Mutating a minibinder against a Rieske protein

The target is a Rieske (2Fe-2S) protein from Gammaproteobacteria, possibly a single domain of it.

Target sequence: MERELCALADIPDGGTRGIRLQPGARYADLVLARRGAQVYAYRNSCPHTGAPMERESGDDDFLDYQGLHIQCGIHAAIFRFEDGFCLWGPCARRRLEAVAVRIDDGRVIALDVRPWLRD

Starting binder sequence: SKLEERLERLKEQFEDLKNMEFEDEEEFERQKEELNKIGIQIQEFMKKNKEDKEIAKEVVEEMIELNDILYDKMDEVRRRKKQ

The two are predicted to dock like this:
Amino acid sequence: MERELCALADIPDGGTRGIRLQPGARYADLVLARRGAQVYAYRNSCPHTGAPMERESGDDDFLDYQGLHIQCGIHAAIFRFEDGFCLWGPCARRRLEAVAVRIDDGRVIALDVRPWLRD
Amino acid sequence: SKLEERLERLKEQFEDLKNMEFEDEEEFERQKEELNKIGIQIQEFMKKNKEDKEIAKEVVEEMIELNDILYDKMDEVRRRKKQ
């Protein structure tokens, strides 16, 4: 089940964006990270506890304070954009669960969203 | 600066950890918990001091290396116990 997630332009270059697959969800289902024309998508589930990675503010900002990594807001674990590898934190050497996406005419499309829905 | 002082303390912990020998998984878990607590403190400090980005980069790089050393030492302990 393919699904358009957002426009590429909706994700800041070098930044992140949370995607909610169902309206009104408290937490994002997916976290997108962008570097140039490349987008990497991951399930919003920290490998340590399975919890959503939002900071207490609840903002769509999953970026570490250096602006280089995806950060879990709970225990401050950081992950590489390109492969979701945890560089330090309670889940070091584990990975975020990758979501297959493609870029089509400036749109970010998930190839099958059903495995990535919560519940 | 406070980040520079924190970095110096991390470098001291780094040298201590490089020389530490772990006898069992319980000691590894204690060191892992301490490292994670330090990591949280550093992230909170960087949140408050966003303008010190070059120092913050160095601190994060040292934390990443320290994590790798800790895990590599535990892998070595596990290999020795299997032999």
């Amino acid at each position: 089940m393919e699904r358009e997630l957002c426009a590429l332009a909706d994700i800041p270059d070098g930044g992140t964006r949370g995607i909610r697959l169902q309206p009104g969800a408290r937490y994002a289902d997916l976290v997108l990270a962008r570097r140039g024309a490349q987008v990497y998508a991951y399930r919003n589930s920290c490998p340590h506890t399975g919890a959503p990675m939002e900071r207490e503010s609840g903002d769509d900002d999953f970026l570490d304070y250096q602006g280089l990594h995806i950060q879990c807001g709970i225990h401050a674990a950081i992950f590489r954009f390109e492969d979701g590898f945890c560089l330090w934190g309670p889940c070091a050497r584990r990975r975020l669960e990758a979501v297959a996406v493609r870029i089509d005419d400036g749109r970010v499309i998930a190839l099958d969203v059903r495995p990535w829905l919560r519940d | 600066s406070k980040l520079e002082e924190r970095l110096e303390r991390l470098k001291e912990q780094f040298e201590d950890l490089k020389n530490m020998e772990f006898e069992d998984e319980e000691e590894f878990e204690r060191q892992k918990e301490e490292l994670n607590k330090i990591g949280i403190q550093i992230q909170e400090f960087m949140k408050k001091n966003k303008e010190d980005k070059e120092i913050a980069k160095e601190v994060v790089e040292e934390m990443i290396e320290l994590n790798d050393i800790l895990y590599d030492k535990m892998d070595e302990v596990r290999r020795r116990k299997k032999q």

Every structure and outcome here is a computed prediction, not a laboratory measurement.

With K57N+I64K+Y71H, the binder is predicted to bind far less tightly than the starting design, our first reference. In the reference, binder Ile64 rests against target Ile78 and Leu87, binder Tyr71 lies against target Ala92 and Arg93, and binder Lys57 only grazes target Gln66. The candidate cannot be placed reliably on the target. A charged lysine facing two hydrophobic residues is a plausible cause, but simultaneous mutations cannot be judged separately.

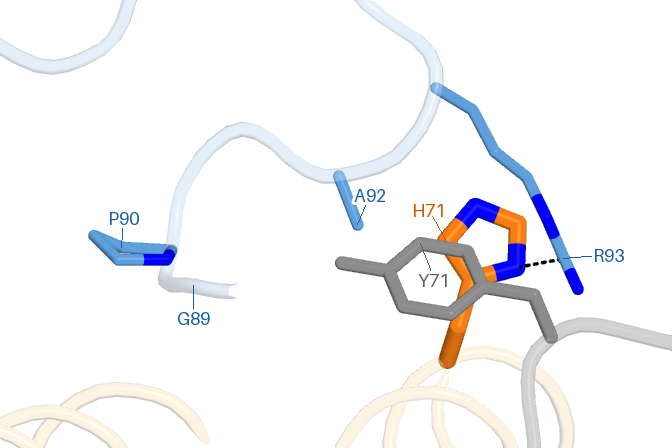
Y71H near target Ala92 and Arg93, with the old side chain in gray, the new one in orange and target residues in blue. Each close-up shows one of several predicted models, with close polar atoms joined by dashes; only those that persist from model to model count as bonds in the text.

The I40F+Q43N+I64W change greatly hurts predicted binding. Binder Ile40 originally touches target His75, while binder Gln43 hydrogen-bonds to target Gln71 and contacts Ala76 and Trp88. No dependable binding arrangement emerges for the candidate. The large rings at binder positions 40 and 64 may crowd the interface, and asparagine may fall short of glutamine's partners.

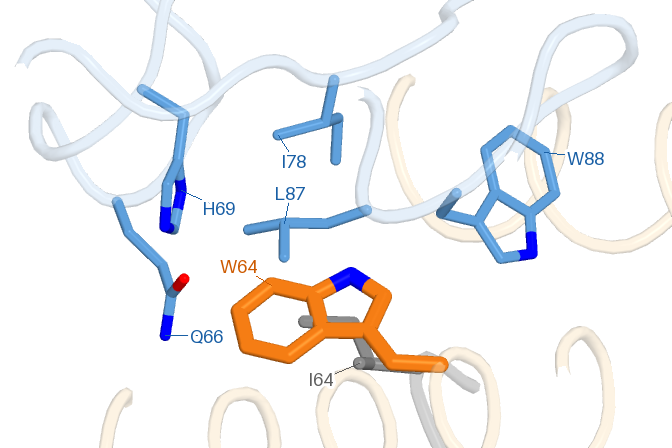
I64W beside target Ile78, Leu87 and Trp88.

The takeaway for G39T+Q43M+K47M is that predicted binding deteriorates. In the reference, binder Gly39 just brushes target Trp88, and binder Lys47 leans on target Tyr65. Threonine adds a branched side chain where there was none, and the methionines remove polar groups. The candidate's position on the target is too uncertain to show which matters.

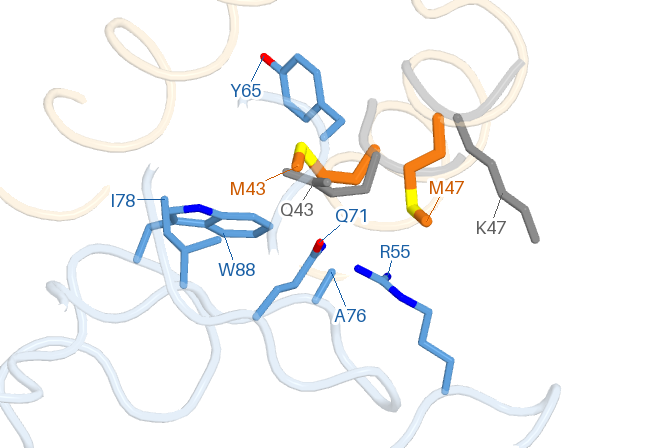
Q43M+K47M with target Arg55, Tyr65, Gln71 and Ala76.

Q43M alone leaves the modelled complex about as stable as the reference. Binder Met43 touches target Gln71 and Ala76, giving up glutamine's hydrogen bond and its contact with Trp88. That hydrogen bond therefore seems dispensable, and the previous candidate's loss probably involves G39T or K47M. The reference stays unchanged.

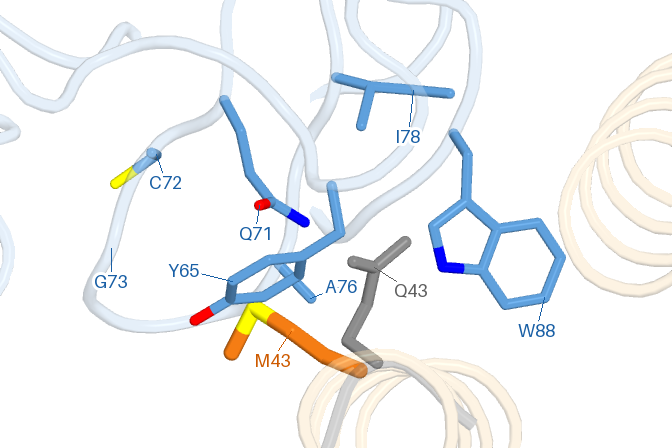
Q43M among target Gln71, Ala76, Ile78 and Trp88.

The mutant D72S is classed as neutral for predicted affinity. Binder Asp72 forms a salt bridge with target Arg93, which the shorter serine hardly reaches. Binder Asp68 and Asp75 also pair with that arginine in the reference, so they may make up for the loss. The mutation is not kept.

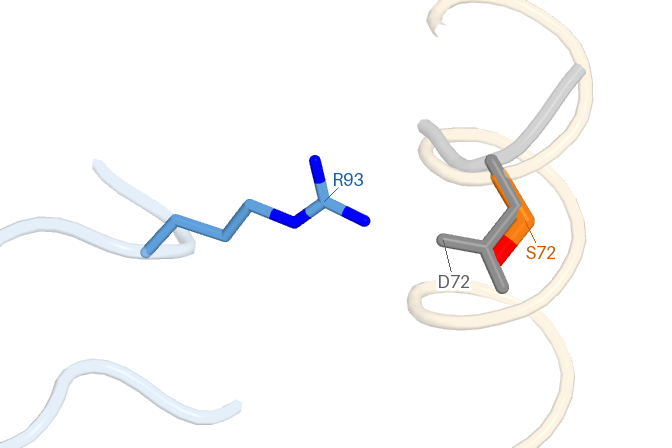
D72S opposite target Arg93.

With N36L+K47S+D68R, the binder is expected to bind less tightly. In the reference, binder Asn36 sits against target Gly89 and Pro90, and binder Asp68 holds target Arg93 through a salt bridge and a backbone hydrogen bond. The candidate has no trustworthy placement. Putting arginine opposite arginine could turn attraction into repulsion, although the change at 36, or shortening the binder side chain that meets target Tyr65, may also contribute.

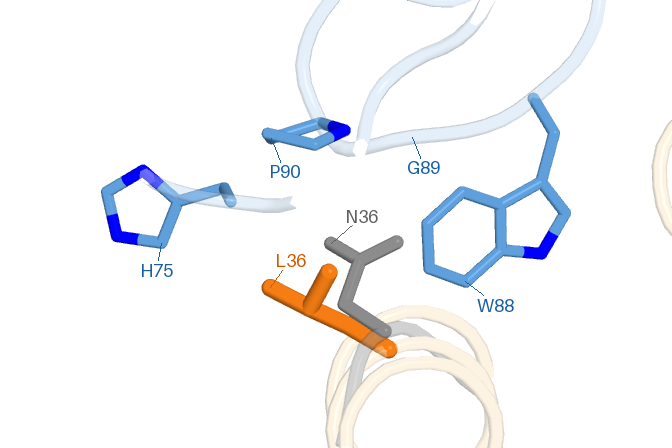
N36L near target His75, Trp88, Gly89 and Pro90.

The I40V+M63L+N67G change hurts predicted binding. Binder Met63 and Asn67 both contact target Trp88 in the reference, and binder Ile40 meets target His75. How the candidate would dock is unresolved. Each replacement has less reach, and glycine also tends to destabilize a helix, so lost surface contact and a looser third helix are both possible explanations.

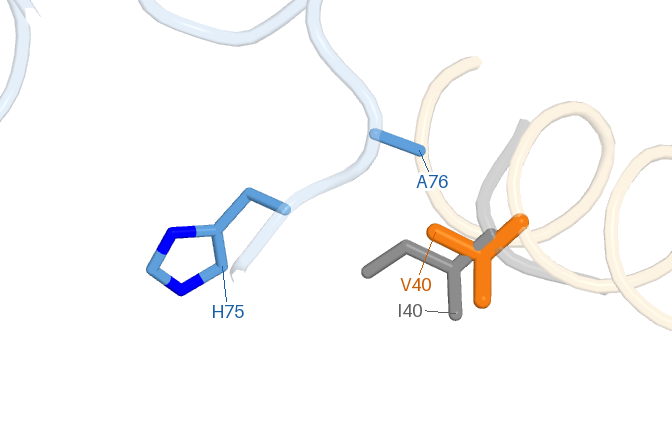
I40V beside target His75 and Ala76.

For Q43F, the takeaway is that predicted binding improves. Binder Phe43, in the second helix, loses the hydrogen bond to target Gln71 but keeps contact with Ala76 and Trp88. Since methionine here is only neutral, the broad aromatic ring may suit this nonpolar patch better than a flexible chain does.

Contacts also shift around target Tyr65, which gains a backbone hydrogen bond with binder Glu51 and a contact with binder Lys53. Binder Lys47 leaves that tyrosine and lies near the like charge of target Arg55. This candidate becomes the reference.

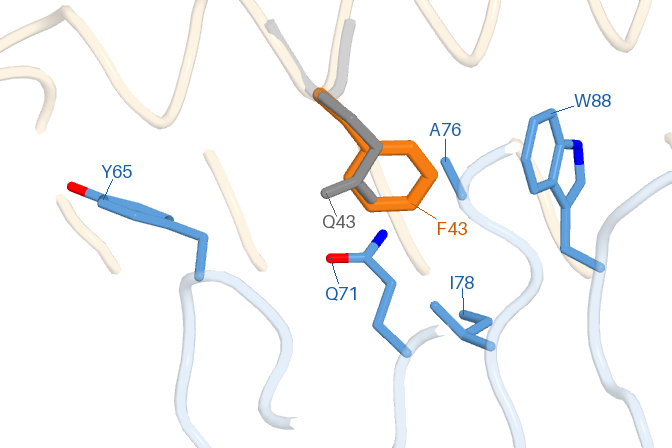
Q43F with target Gln71, Ala76, Ile78 and Trp88.

M46R strongly destabilizes the modelled complex. Binder Met46 lies against target Tyr65, and arginine keeps that contact while adding a hydrogen bond to target Gln66. Elsewhere, binder Lys47 returns to Tyr65, but binder Glu51 loses its backbone bond there, and binder Phe43 trades target Trp88 for Gln71. The new bond may not repay the cost of fitting a charged group into the interface. The reference keeps Met46.

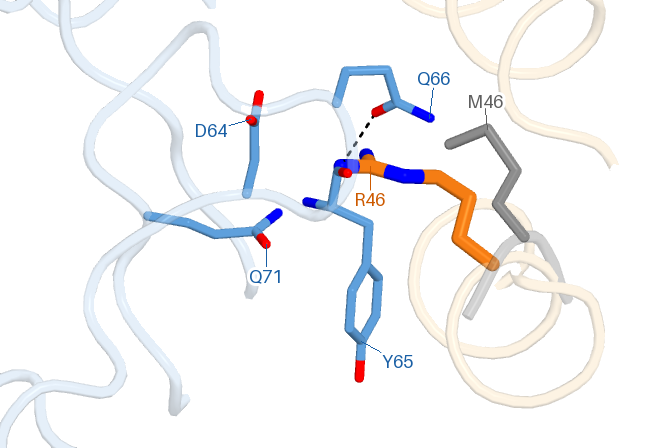
M46R near target Tyr65 and Gln66.

The mutant Y71M is classed as strongly enhancing predicted affinity. Binder Met71, in the third helix, touches the same target residues as tyrosine, Ala92 and Arg93, so the local contacts do not explain the gain. Farther away, binder Leu10 and Leu35 now reach target Trp88 and binder Lys47 regains target Tyr65, while binder Ala56 leaves target Gln66. A slimmer, flexible side chain may let the whole binder settle more closely. The reference now carries Q43F+Y71M.

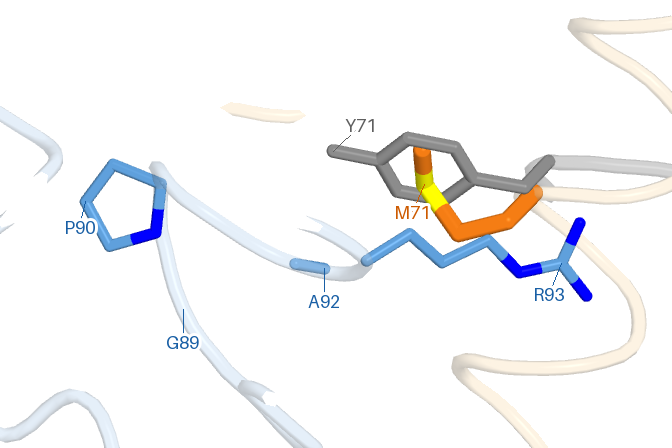
Y71M against target Ala92 and Arg93.

With L35I+K57R+N67Q, the binder is predicted to bind about as tightly as the reference. Binder Ile35 preserves the contact with target Trp88, and binder Arg57 adds a hydrogen bond to the backbone of target Gln66. Binder Gln67 moves asparagine's backbone hydrogen bond from target Leu87 to Gly89 and also reaches Ala92. At target Trp88, binder Phe14 arrives as Phe43 departs. These exchanges seem to balance, and none is carried forward.

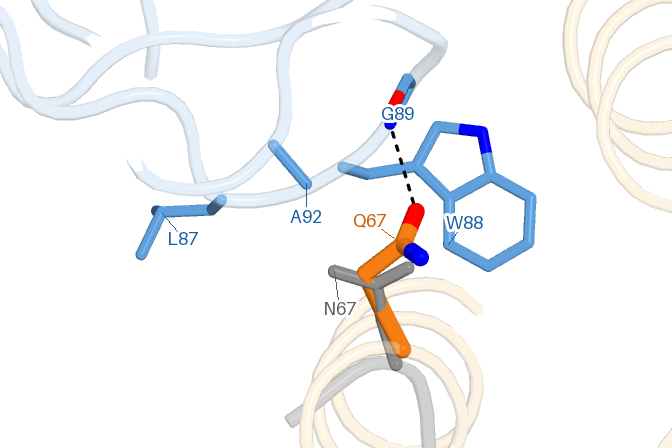
N67Q with target Leu87, Trp88, Gly89 and Ala92.

The A56Q change badly hurts predicted binding. Binder Ala56 sits against target Tyr65, and the longer glutamine also reaches Gln66. Binder Leu10 and Leu35 then lose target Trp88, and binder Phe43 loses target Ile78. Binder Ile42 and Leu66 meet Trp88 instead, and binder Lys50 touches Tyr65. The extra bulk probably shifts the binder into a poorer fit, so alanine stays.

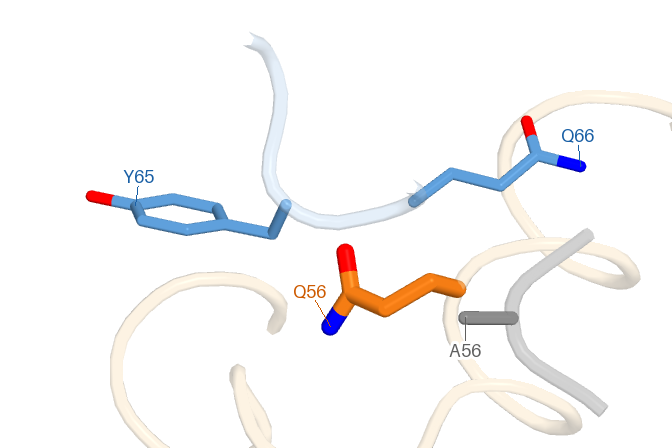
A56Q beside target Tyr65 and Gln66.

The takeaway for K47I+I64W+N67M is that predicted binding deteriorates sharply. In the reference, binder Lys47 touches target Tyr65, binder Ile64 fits against target Ile78 and Leu87, and binder Asn67 hydrogen-bonds to the backbone of Leu87. No reliable arrangement is found for the candidate. Methionine cannot replace that bond, and tryptophan at 64 again accompanies a large loss, suggesting limited room without isolating the cause.

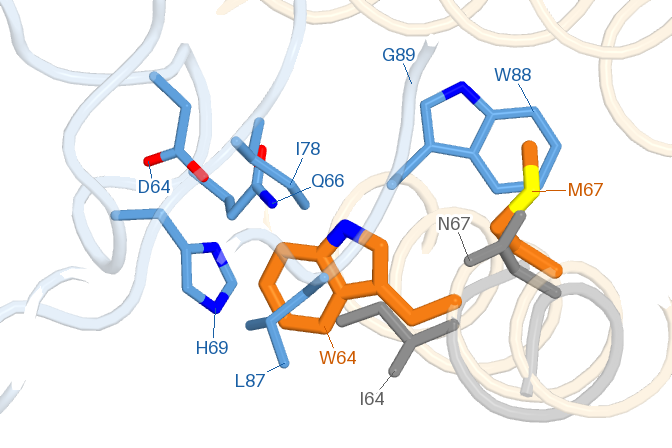
I64W+N67M laid onto the earlier design's pose, near target Ile78, Leu87 and Trp88.

L35V+K57P+D72L greatly destabilizes the modelled complex. The original binder residues contact target Trp88 through Leu35, target Gln66 and Leu68 through Lys57, and target Arg93 through Asp72. The candidate's placement is uncertain. Proline lacks the backbone NH that a helix uses for hydrogen bonding, so it may distort the third helix. Valine also shortens the reach toward Trp88, and leucine cannot form a salt bridge.

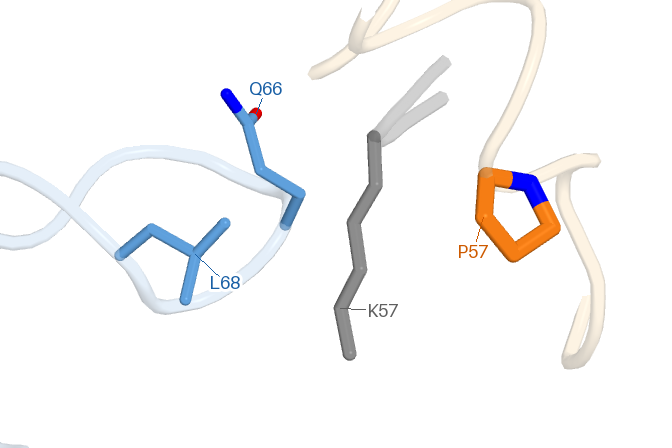
K57P laid onto the earlier design's pose, beside target Gln66 and Leu68.

The mutant E51P+K53R+N67L is classed as neutral for predicted affinity. Binder Pro51, in a loop, keeps the backbone hydrogen bond to target Tyr65 and adds side-chain contact, while binder Arg53 retains lysine's bond to the Tyr65 backbone. Binder Leu67 still touches target Trp88 but cannot hydrogen-bond to Leu87. Binder Lys50 replaces Lys47 against Tyr65, and binder Phe43 and Met71 lose target Trp88 and Ala92, respectively. The gains may offset the losses, and the reference stands.

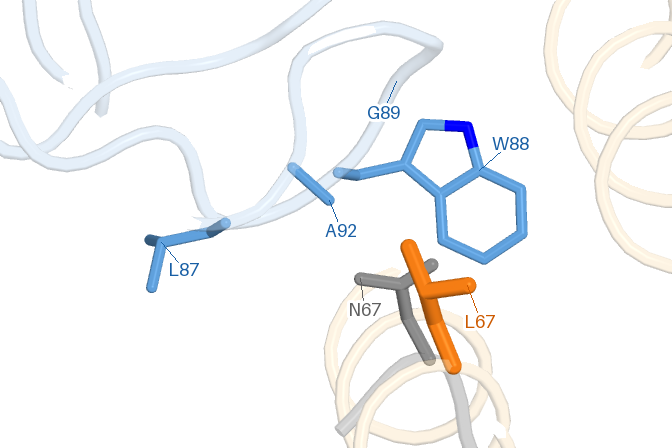
N67L near target Leu87, Trp88 and Gly89.

With M46F+M71K+D72S, the binder is expected to bind far less tightly, and it cannot be positioned with any certainty. Phenylalanine brings a rigid ring to where binder Met46 meets target Tyr65. Lysine at binder position 71 would put a positive charge beside target Arg93 just as serine removes a negative one. D72S alone is neutral in the starting design, which casts more suspicion on its two companions.

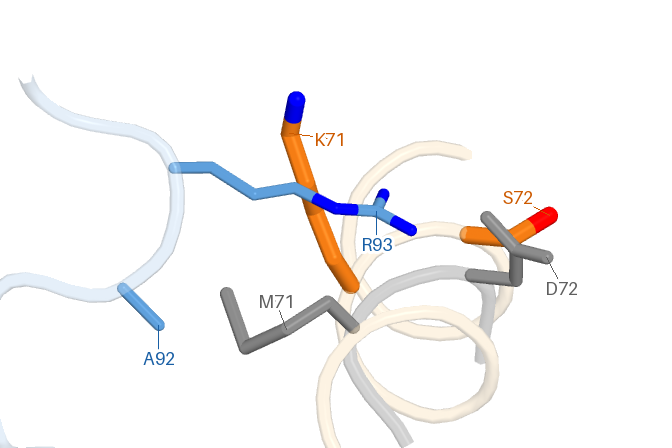
M71K+D72S laid onto the earlier design's pose, near target Ala92 and Arg93.

The K53R change by itself greatly hurts predicted binding. Binder Arg53 still touches target Tyr65 but loses lysine's hydrogen bond to its backbone. Binder Leu35 also loses target Trp88, and binder Asn67 loses its bond to target Leu87. The same arginine keeps its bond in the neutral E51P+K53R+N67L candidate, so its effect seems to depend on the surrounding residues, perhaps the adjacent loop. Lys53 stays.

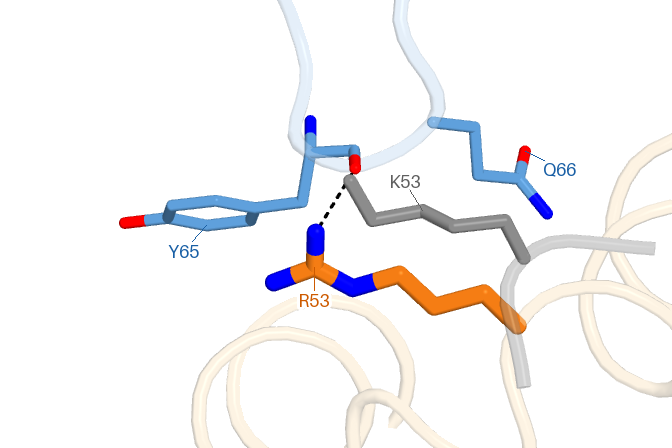
K53R beside target Tyr65 and Gln66.

For E29V+K47R+E51V, the takeaway is that predicted binding improves. Binder Arg47 keeps lysine's contact with target Tyr65, adds a hydrogen bond to the backbone of target Leu63, and lies against target Arg55 despite their like charges. Binder Val51 preserves the backbone bond to Tyr65, which needs no particular side chain. Binder position 29 makes no lasting target contact before or after. The new Arg47 contacts are a plausible source of the gain, but no candidate isolates them. All three mutations enter the reference.

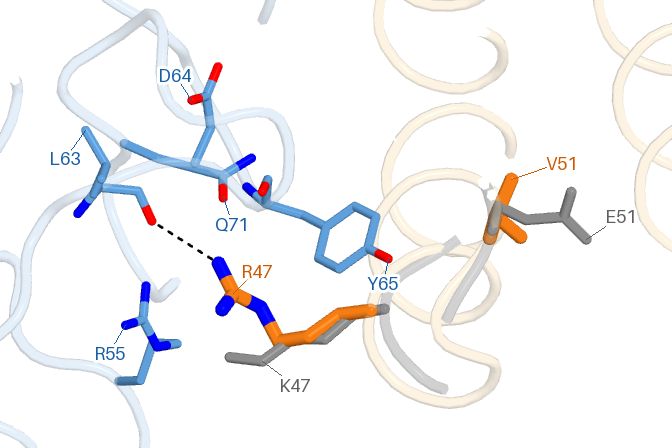
K47R+E51V with target Arg55, Leu63 and Tyr65.

L10D+L35K+I64L strongly destabilizes the modelled complex. Both original binder leucines touch target Trp88, whereas Asp10 has no stable target contact and Lys35 only skims the ring. Binder Leu64 keeps target Leu87 but exchanges Ile78 for Trp88, and binder Lys32 gains a hydrogen bond to the backbone of target Gly89. Replacing hydrophobic cover around the tryptophan with charges is a likely cost, though the altered shape at 64 may matter too. The reference is retained.

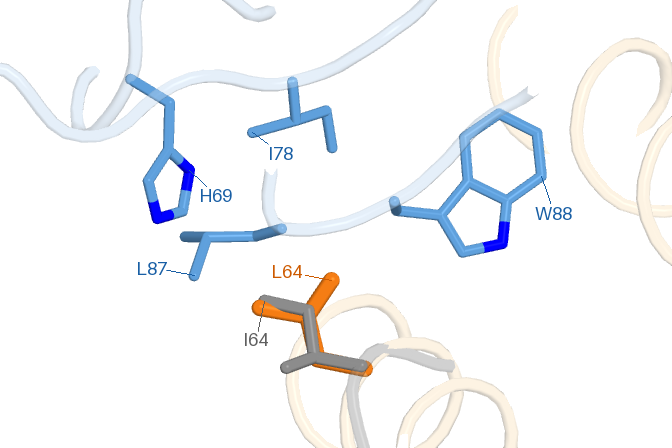
I64L among target Ile78, Leu87 and Trp88.

The best design overall carries E29V+Q43F+K47R+E51V+Y71M. It is predicted to bind far better than the starting design, and its interface is modelled with confidence.

Final binder sequence: SKLEERLERLKEQFEDLKNMEFEDEEEFVRQKEELNKIGIQIFEFMRKNKVDKEIAKEVVEEMIELNDILMDKMDEVRRRKKQ

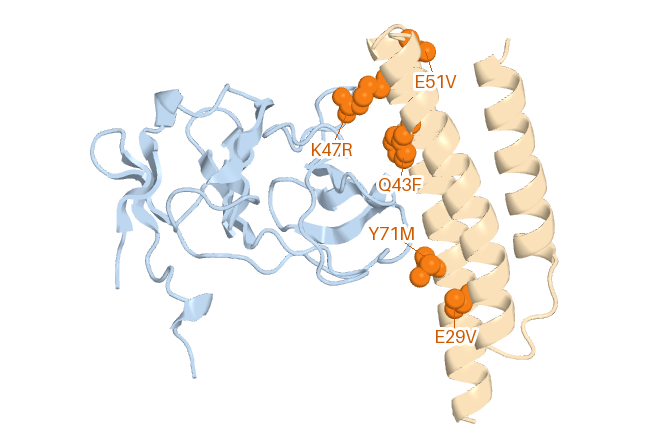
The final complex, with the target in pale blue, the binder in pale orange and side chains that differ from the start as orange spheres.

The predictions favor a mostly hydrophobic surface over target Ala76, Ile78, Leu87 and Trp88. Binder Leu10, Leu35, Phe43 and Met63 surround the tryptophan, with an aromatic ring the best option tried at 43. Isoleucine is the safest choice at binder position 64, since every replacement accompanies a large predicted loss, though always with other mutations. Binder position 67 tolerates asparagine, glutamine or leucine in the combinations tried.

Around target Tyr65, the predictions favor methionine at binder position 46, a small alanine at 56, and hydrogen bonds from Lys53 and the preceding loop. The best design adds Arg47, which reaches the backbone of target Leu63. At target Ala92 and Arg93, methionine is preferred to tyrosine at binder position 71, with aspartates at 68, 72 and 75 complementing the arginine. Of these, Asp72 appears dispensable in the starting design.

The predictions argue against arginine at binder position 46, glutamine at 56 and K53R on its own. Combined mutations suggest, less firmly, avoiding charges against the target's hydrophobic patch, positive residues facing target Arg93, and proline or glycine within the binder's third helix. An added hydrogen bond is no guarantee of a predicted gain, so judge each mutation by how the whole interface responds.